The target is a gamma-glutamylcyclotransferase family protein from a flowering plant (Magnoliopsida): MAITEGASKTDSRLIFTYGTLKRGFPNHFLMENLIGAGDVVFVGEYTTVETFPLVCGPYGIPYLINILGSGNRVKGELYKVNGSGLGPLDDLEGIERGHYERLPVIVAGDGGEKVAAEAYFGHKSFGEGMWKRCGELGFEEFTMEMGEKCEKKEDRPPSNDFLEDIRDFISNGN

The starting design is a 67-residue minibinder: MSPQERALESVLQKLYAAIMDPEVDLDAIERELDATVRRFLPQASPGQRRMMRAFRDFIDTLRGMNQ

Folding the sequences together gives this model.
């Protein structure tokens, strides 16, 4: 059993989520577990100050693309996450595998207060290709209805490699 | 990466650093952006022009947050 030190609580940061980690979505159970452990606190509903593409990739998975100035201001949720909570989130988002990358973003609450946060952007290796594949048309918010509409029936099953799935997705739009 | 794309990426990375560090010189970033715009605007795509404007808005946002 690994011994965890309390020092994991000293490096809190704000994480903006726009996709399946949001309340009511499939991966929110991870947030609920981390909240129950005291590692995550729900802060509220926020919107990006700057515009970014928000699109659906293969299998309806949402991607925020790091092309500042394109797309829309994106609605989502803000969470305060300590060091113990950040690891599981990075693991889910596949940071080490090149799926998403955690990058800074400025977001604003309902009252207009602006805060520095981080968000999981689709990895730069595929982001621009995905944006173009989606017709350079982005969304303001990932909703359950939108996720369902984004799922196109694929004749192939998902592979074990999400990057291969993404590359195939981008190639088929051309 | 084209020289233009490299110049825009340089500005973006400095803006990222400025989000987390109020000691970053925003005036220097703005001067770099101004030089980039002056050099590359005539050949910039519509998307690149949007990015140039967005970078300026971003600098203004950061200035307001540092006040």
């Amino acid at each position: 059993m690994a011994i965890t030190e309390g020092a994991s609580k000293t490096d809190s940061r704000l994480i903006f989520t726009y996709g399946t980690l949001k309340r009511g979505f499939p991966n929110h159970f991870l947030m609920e577990n981390l909240i129950g452990a005291g590692d995550v606190v729900f802060v509220g509903e926020y919107t990006t100050v700057e515009t970014f593409p928000l699109v659906c990739g293969p299998y309806g998975i949402p991607y925020l693309i790091n092309i500042l100035g394109s797309g829309n201001r994106v609605k989502g949720e803000l969470y305060k996450v300590n060091g113990s909570g950040l690891g599981p989130l990075d693991d889910l988002e596949g940071i080490e595998r090149g799926h998403y990358e955690r990058l800074p973003v400025i977001v604003a609450g309902d009252g207009g207060e602006k805060v520095a946060a981080e968000a999981y952007f689709g990895h730069k290796s595929f982001g621009e290709g995905m944006w173009k594949r989606c017709g350079e048309l982005g969304f303001e918010e990932f909703t359950m209805e939108m996720g369902e509409k984004c799922e196109k029936k694929e004749d192939r099953p998902p592979s074990n490699d999400f990057l291969e799935d993404i590359r195939d997705f981008i190639s088929n739009g051309n | 990466m084209s020289p233009q794309e490299r110049a825009l990426e340089s500005v973006l990375q400095k803006l990222y650093a400025a989000i987390m560090d109020p000691e970053v010189d925003l005036d220097a970033i703005e001067r770099e952006l101004d030089a980039t715009v002056r050099r590359f605007l005539p050949q910039a795509s519509p998307g690149q022009r949007r990015m140039m404007r967005a970078f300026r808005d971003f600098i203004d946002t950061l200035r307001g947050m540092n006040q």

The site on the target combines strand residues P104 to I106 and K114 to E118 with loop residues V49, E50, F52 and N66 to S70. The binder meets it with Y16 and I19 on helix 1, and A54, F55, F58, L62 and M65 on helix 3. Every structure and effect on binding described here is computed, not measured. Each step makes one substitution in the parent, the best design so far.

What does F55->W do on helix 3, where the phenylalanine rests against target L68? The variant ranks worse and is set aside. The model cannot place it with confidence, so there are no new contacts to read, though the larger ring may be hard to accommodate.

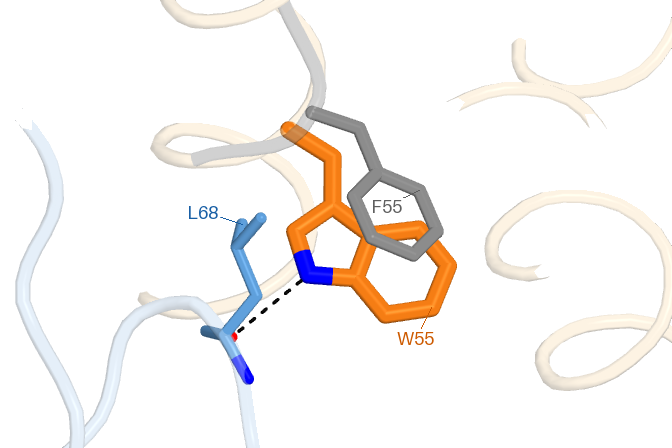
F55->W beside target L68, with the old side chain in gray, the new one in orange and target residues in blue. Here and below, any dashes link polar atoms that lie close in one sampled model; the text follows the consensus of the predictions, so the two can differ.

How about F55->M, which trades that same ring on target L68 for a flexible chain? This design ranks far better and becomes the parent. M55 only grazes L68, but binder L12 now packs against that leucine, and binder T61 against target I106. A slimmer side chain may let both helices settle onto the site.

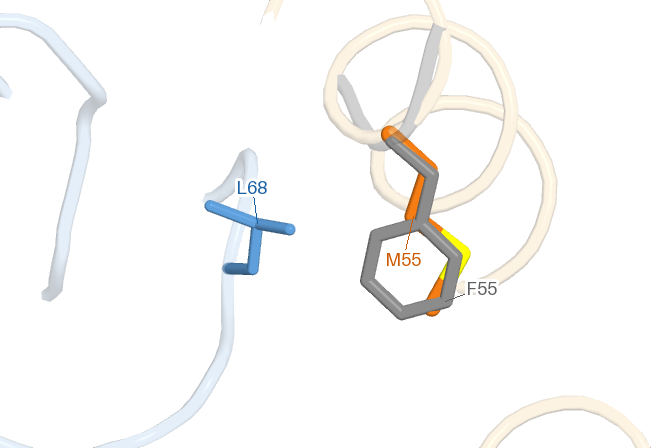
F55->M, shown with target L68.

On helix 1, L12 now leans on target L68, so what follows from L12->A? Binding becomes far less likely, by the model, and the leucine stays. Alanine makes no lasting contact with the target. Binder M20 picks up target A116 and A117, but that apparently cannot make up for a side chain too short to reach the loop.

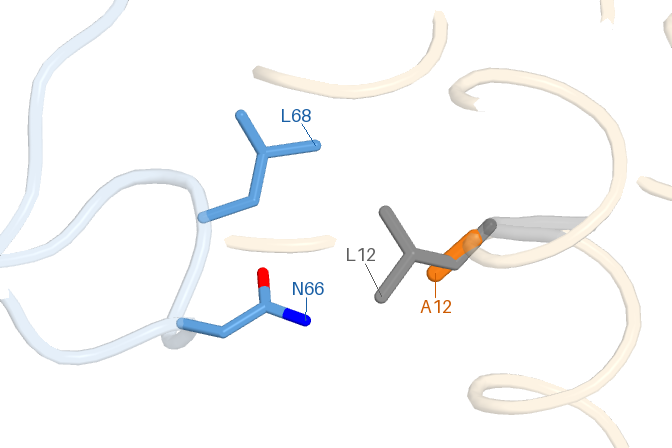
L12->A near target N66 and L68.

What if L12->Y puts a tyrosine where the leucine meets target L68? The ranking hardly moves, and the parent is kept. Y12 packs against target N66 and L68 and hydrogen-bonds to N66. Elsewhere, binder M20 gains target A116 while binder I19 loses target V105, so gains and losses may cancel.

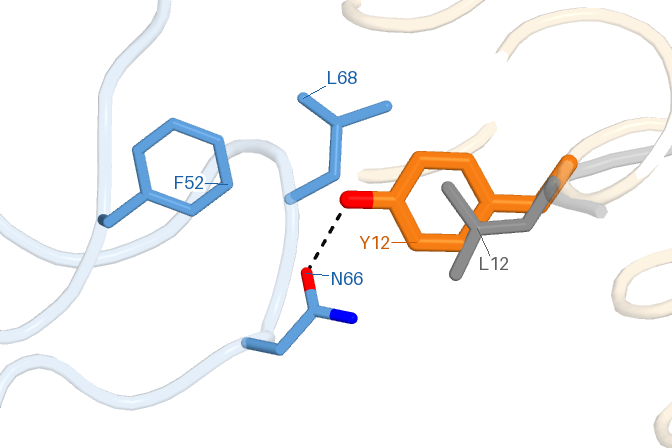
L12->Y with target F52, N66 and L68.

Y16, on helix 1, hydrogen-bonds to target N66 and lies against both N66 and P104; how does Y16->W fare? It is expected to reduce affinity sharply and is dropped. Tryptophan touches target N66 and L103, but the hydrogen bond and the P104 contact are gone. Tyrosine's shape and hydroxyl probably let it bridge loop and strand in a way the bigger ring cannot.

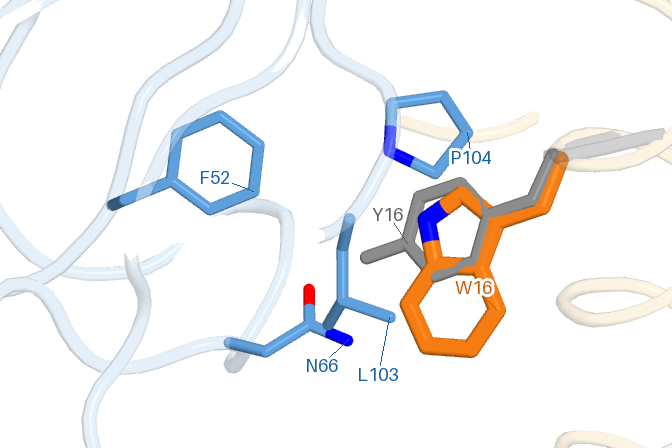
Y16->W among target F52, N66, L103 and P104.

Can phenylalanine, through L12->F, take over the leucine's contact with target L68? The variant ranks far worse, so L12 remains. No reliable pose emerges. Since tyrosine is tolerated here and differs only by a hydroxyl, a ring may need that hydrogen bond to target N66 to pay for its bulk.

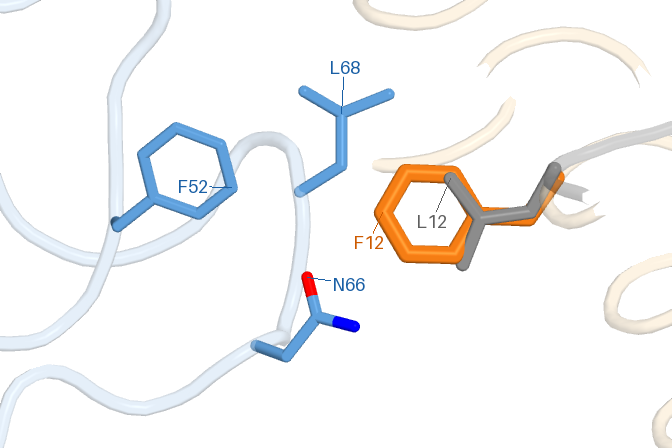
L12->F alongside target F52, N66 and L68.

What happens when Y16->K replaces the tyrosine spanning target N66 and P104? By the model, this design is far less likely to bind, and Y16 is retained. The binder's placement is uncertain. Lysine can donate hydrogen bonds, but its charged, flexible chain is presumably a poor stand-in for a flat ring.

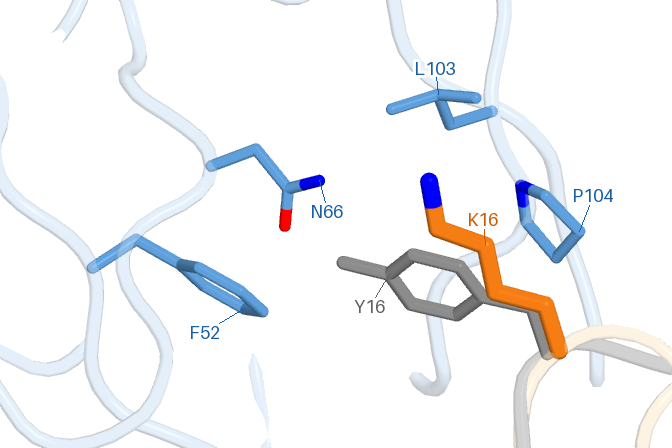
Y16->K laid onto the parent's pose, with target F52, N66, L103 and P104.

Binder R50, on helix 3, just brushes target G69 and S70, so does R50->H matter? It ranks far worse and is discarded. Histidine keeps only a faint touch on G69, the binder shifts, and its T61 loses target I106. Arginine's length or charge may help set the pose, although its sparse contacts do not explain so large an effect.

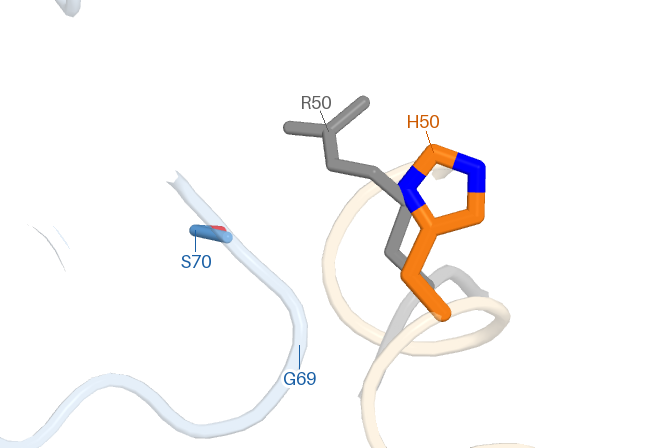
R50->H next to target G69 and S70.

What comes of I19->M, where helix 1 covers target P104, V105, I106 and A116? Predicted affinity is about the same, and isoleucine stays. Methionine reaches the same residues, suggesting that either nonpolar chain suits this patch. Around it, binder L12, Y16 and M20 lose their packing with target L68, N66 and P104 respectively, and binder D57 nears the similarly charged target E50, all without an evident net cost.

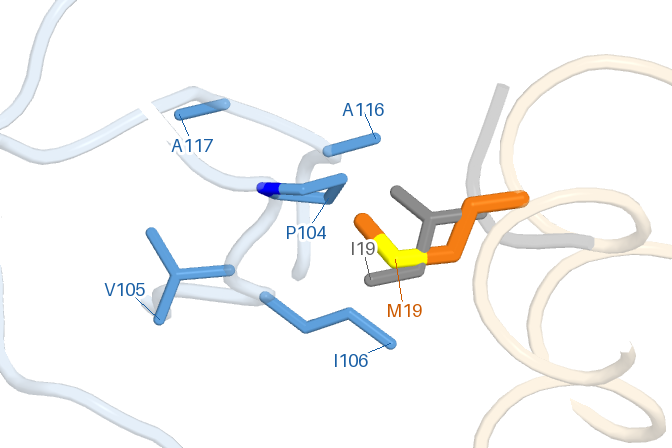
I19->M over target P104, V105, I106, A116 and A117.

How does the polar substitution L12->Q compare with a leucine lying on target L68? It is expected to enhance affinity and is carried forward with M55. Glutamine gives up the L68 contact and hydrogen-bonds to target N66. Its amide likely reaches the same partner as tyrosine does, without the bulk of a ring.

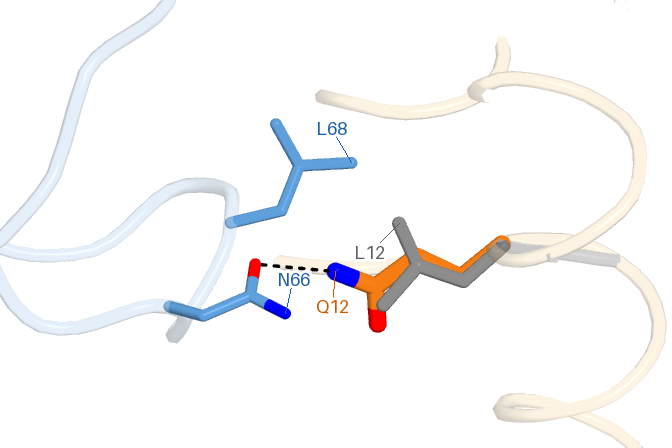
L12->Q facing target N66 and L68.

F58, on helix 3, presses against target E50, L68 and I106; what is the effect of F58->L? The design ranks better, and L58 joins the parent. Leucine only skims E50 and I106, and binder D57 comes close to target E50, both negatively charged. These contacts do not account for the gain, though removing the ring may relieve crowding.

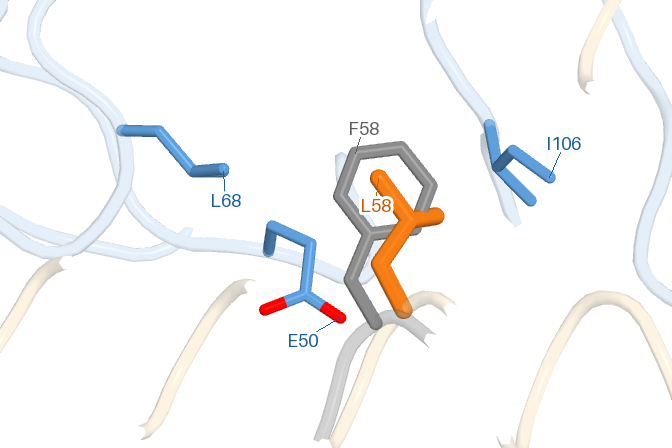
F58->L with target E50, L68 and I106.

With that leucine lightly touching target E50 and I106, what does a charge do in L58->E? The two designs rank about level, so leucine is kept. Glutamate packs against target I106, while binder Y16 trades its packing on target N66 for L103. The carbon stem of glutamate may supply what little this position needs.

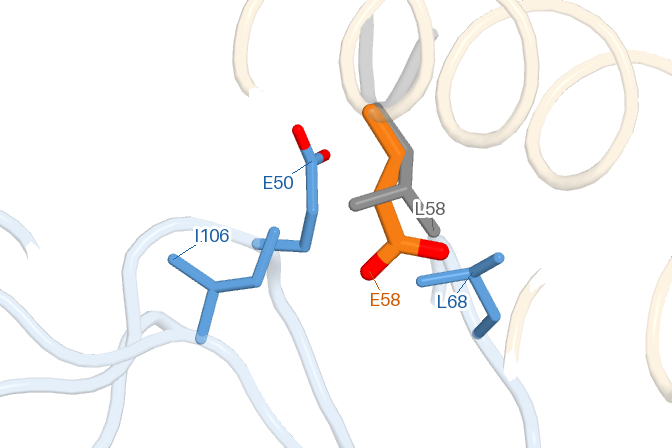
L58->E near target E50, L68 and I106.

Binder Q12 hydrogen-bonds to target N66, so where does Q12->M lead? Binding is about as likely as before, by the model, and glutamine stays. Methionine rests on target L68 instead, and binder Y16 again moves its packing from target N66 to L103. A flexible chain at position 12 seems able to serve through either a polar or a nonpolar contact.

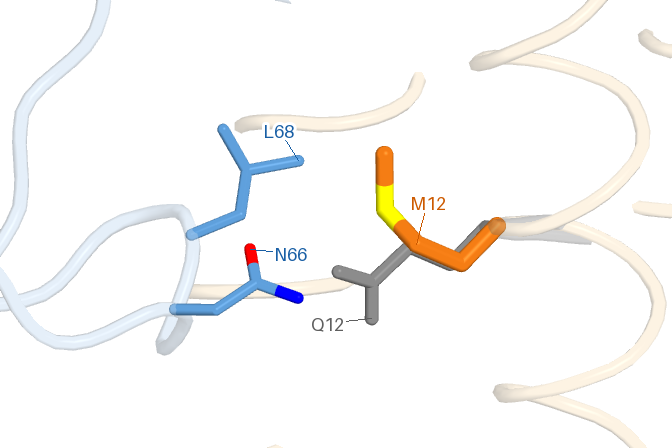
Q12->M beside target N66 and L68.

Near the end of helix 3, M65 lies across target I106, K114 and V115; does M65->I change anything? Expected affinity holds roughly steady, and the parent is unchanged. Isoleucine keeps I106 and K114 but misses V115, which suggests that this contact contributes little.

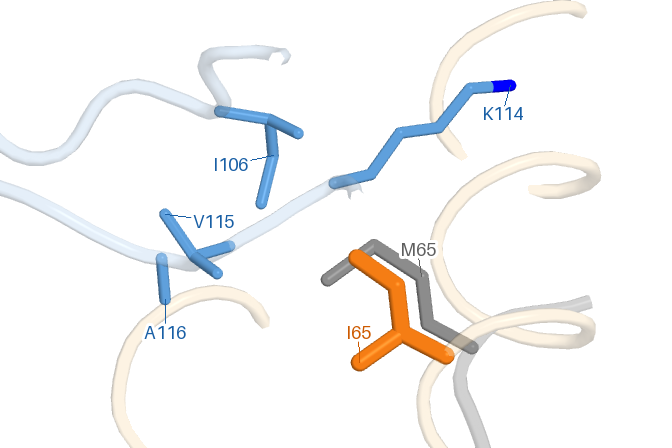
M65->I against target I106, K114, V115 and A116.

What about M55->V, where the methionine makes only glancing contact with target L68? This step ranks worse, so M55 is retained. Valine grazes L68 too, leaving no explanation in the contacts. Its short, beta-branched side chain is less favorable in a helix and may support helix 3 less well.

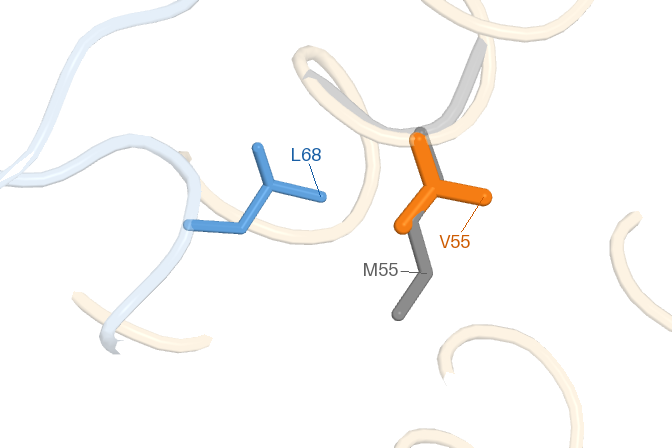
M55->V, shown with target L68.

M51, also on helix 3, sits at the edge of target I67 and L68, so how does trimming it with M51->A turn out? The variant ranks about the same and is not adopted. Alanine still brushes L68, while binder Q12 gains packing on target L68 and binder R50 on target G69. The methionine appears to add little that nearby residues cannot supply.

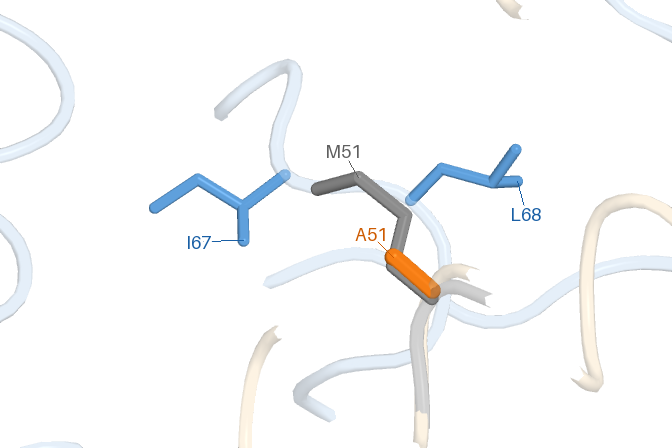
M51->A by target I67 and L68.

What does A54->Y do where a small helix 3 side chain sits against target L68? A large reduction in affinity is predicted, and alanine stays. Tyrosine contacts target E50, L68 and I106 and hydrogen-bonds to the I106 backbone. But the pose shifts, and although binder Y16 and R50 find new packing, both Q12 and Y16 lose their hydrogen bonds to target N66. The ring probably makes its own contacts by pushing the binder out of position.

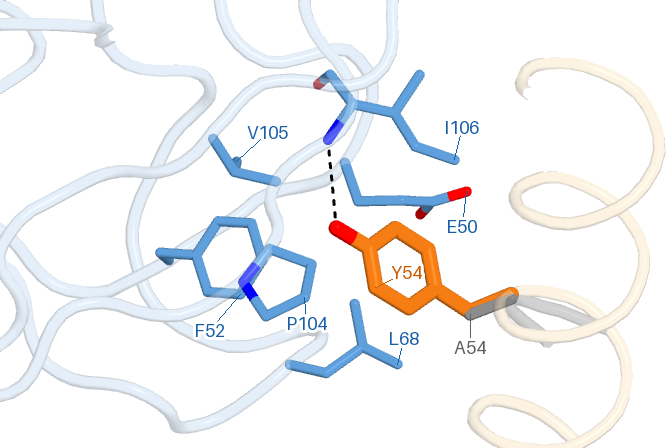
A54->Y with the parent laid onto the new pose, showing target E50, F52, L68, P104, V105 and I106.

The best design overall carries F55->M, L12->Q and F58->L, ranks far better than the start and has a confidently predicted interface: MSPQERALESVQQKLYAAIMDPEVDLDAIERELDATVRRFLPQASPGQRRMMRAMRDLIDTLRGMNQ

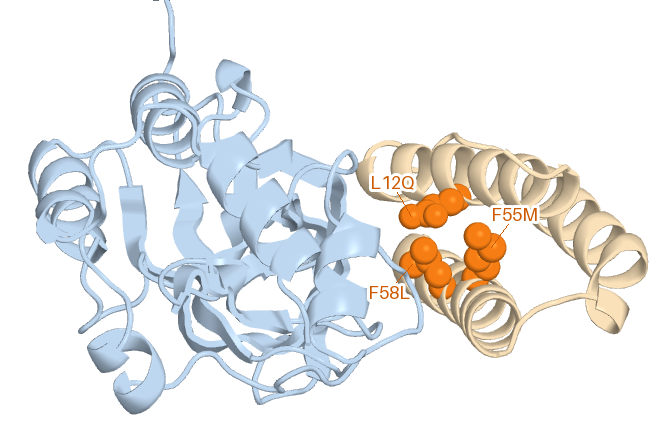
The whole final complex, with the target in pale blue, the binder in pale orange and the side chains that differ from the start as orange spheres.

For this target, the predictions favor a helix 1 that links the loop to the strands. Binder position 16 does best with tyrosine, which hydrogen-bonds to target N66 and rests on P104. Position 12 suits a flexible chain that reaches the loop, either glutamine for target N66 or methionine for L68. Isoleucine or methionine at 19 covers the nonpolar strand patch, with binder M20 alongside on target P104 and E118.

On helix 3, they favor modest bulk: alanine at 54 against target L68, methionine at 55, and leucine or glutamate over phenylalanine at 58. Nonpolar side chains at 62 and 65 cover target I106, and arginine is preferred to histidine at binder position 50. The choices to avoid, by the model, are aromatic rings at 54, 55 and 58, valine at 55, alanine or phenylalanine at 12, and tryptophan or lysine at 16.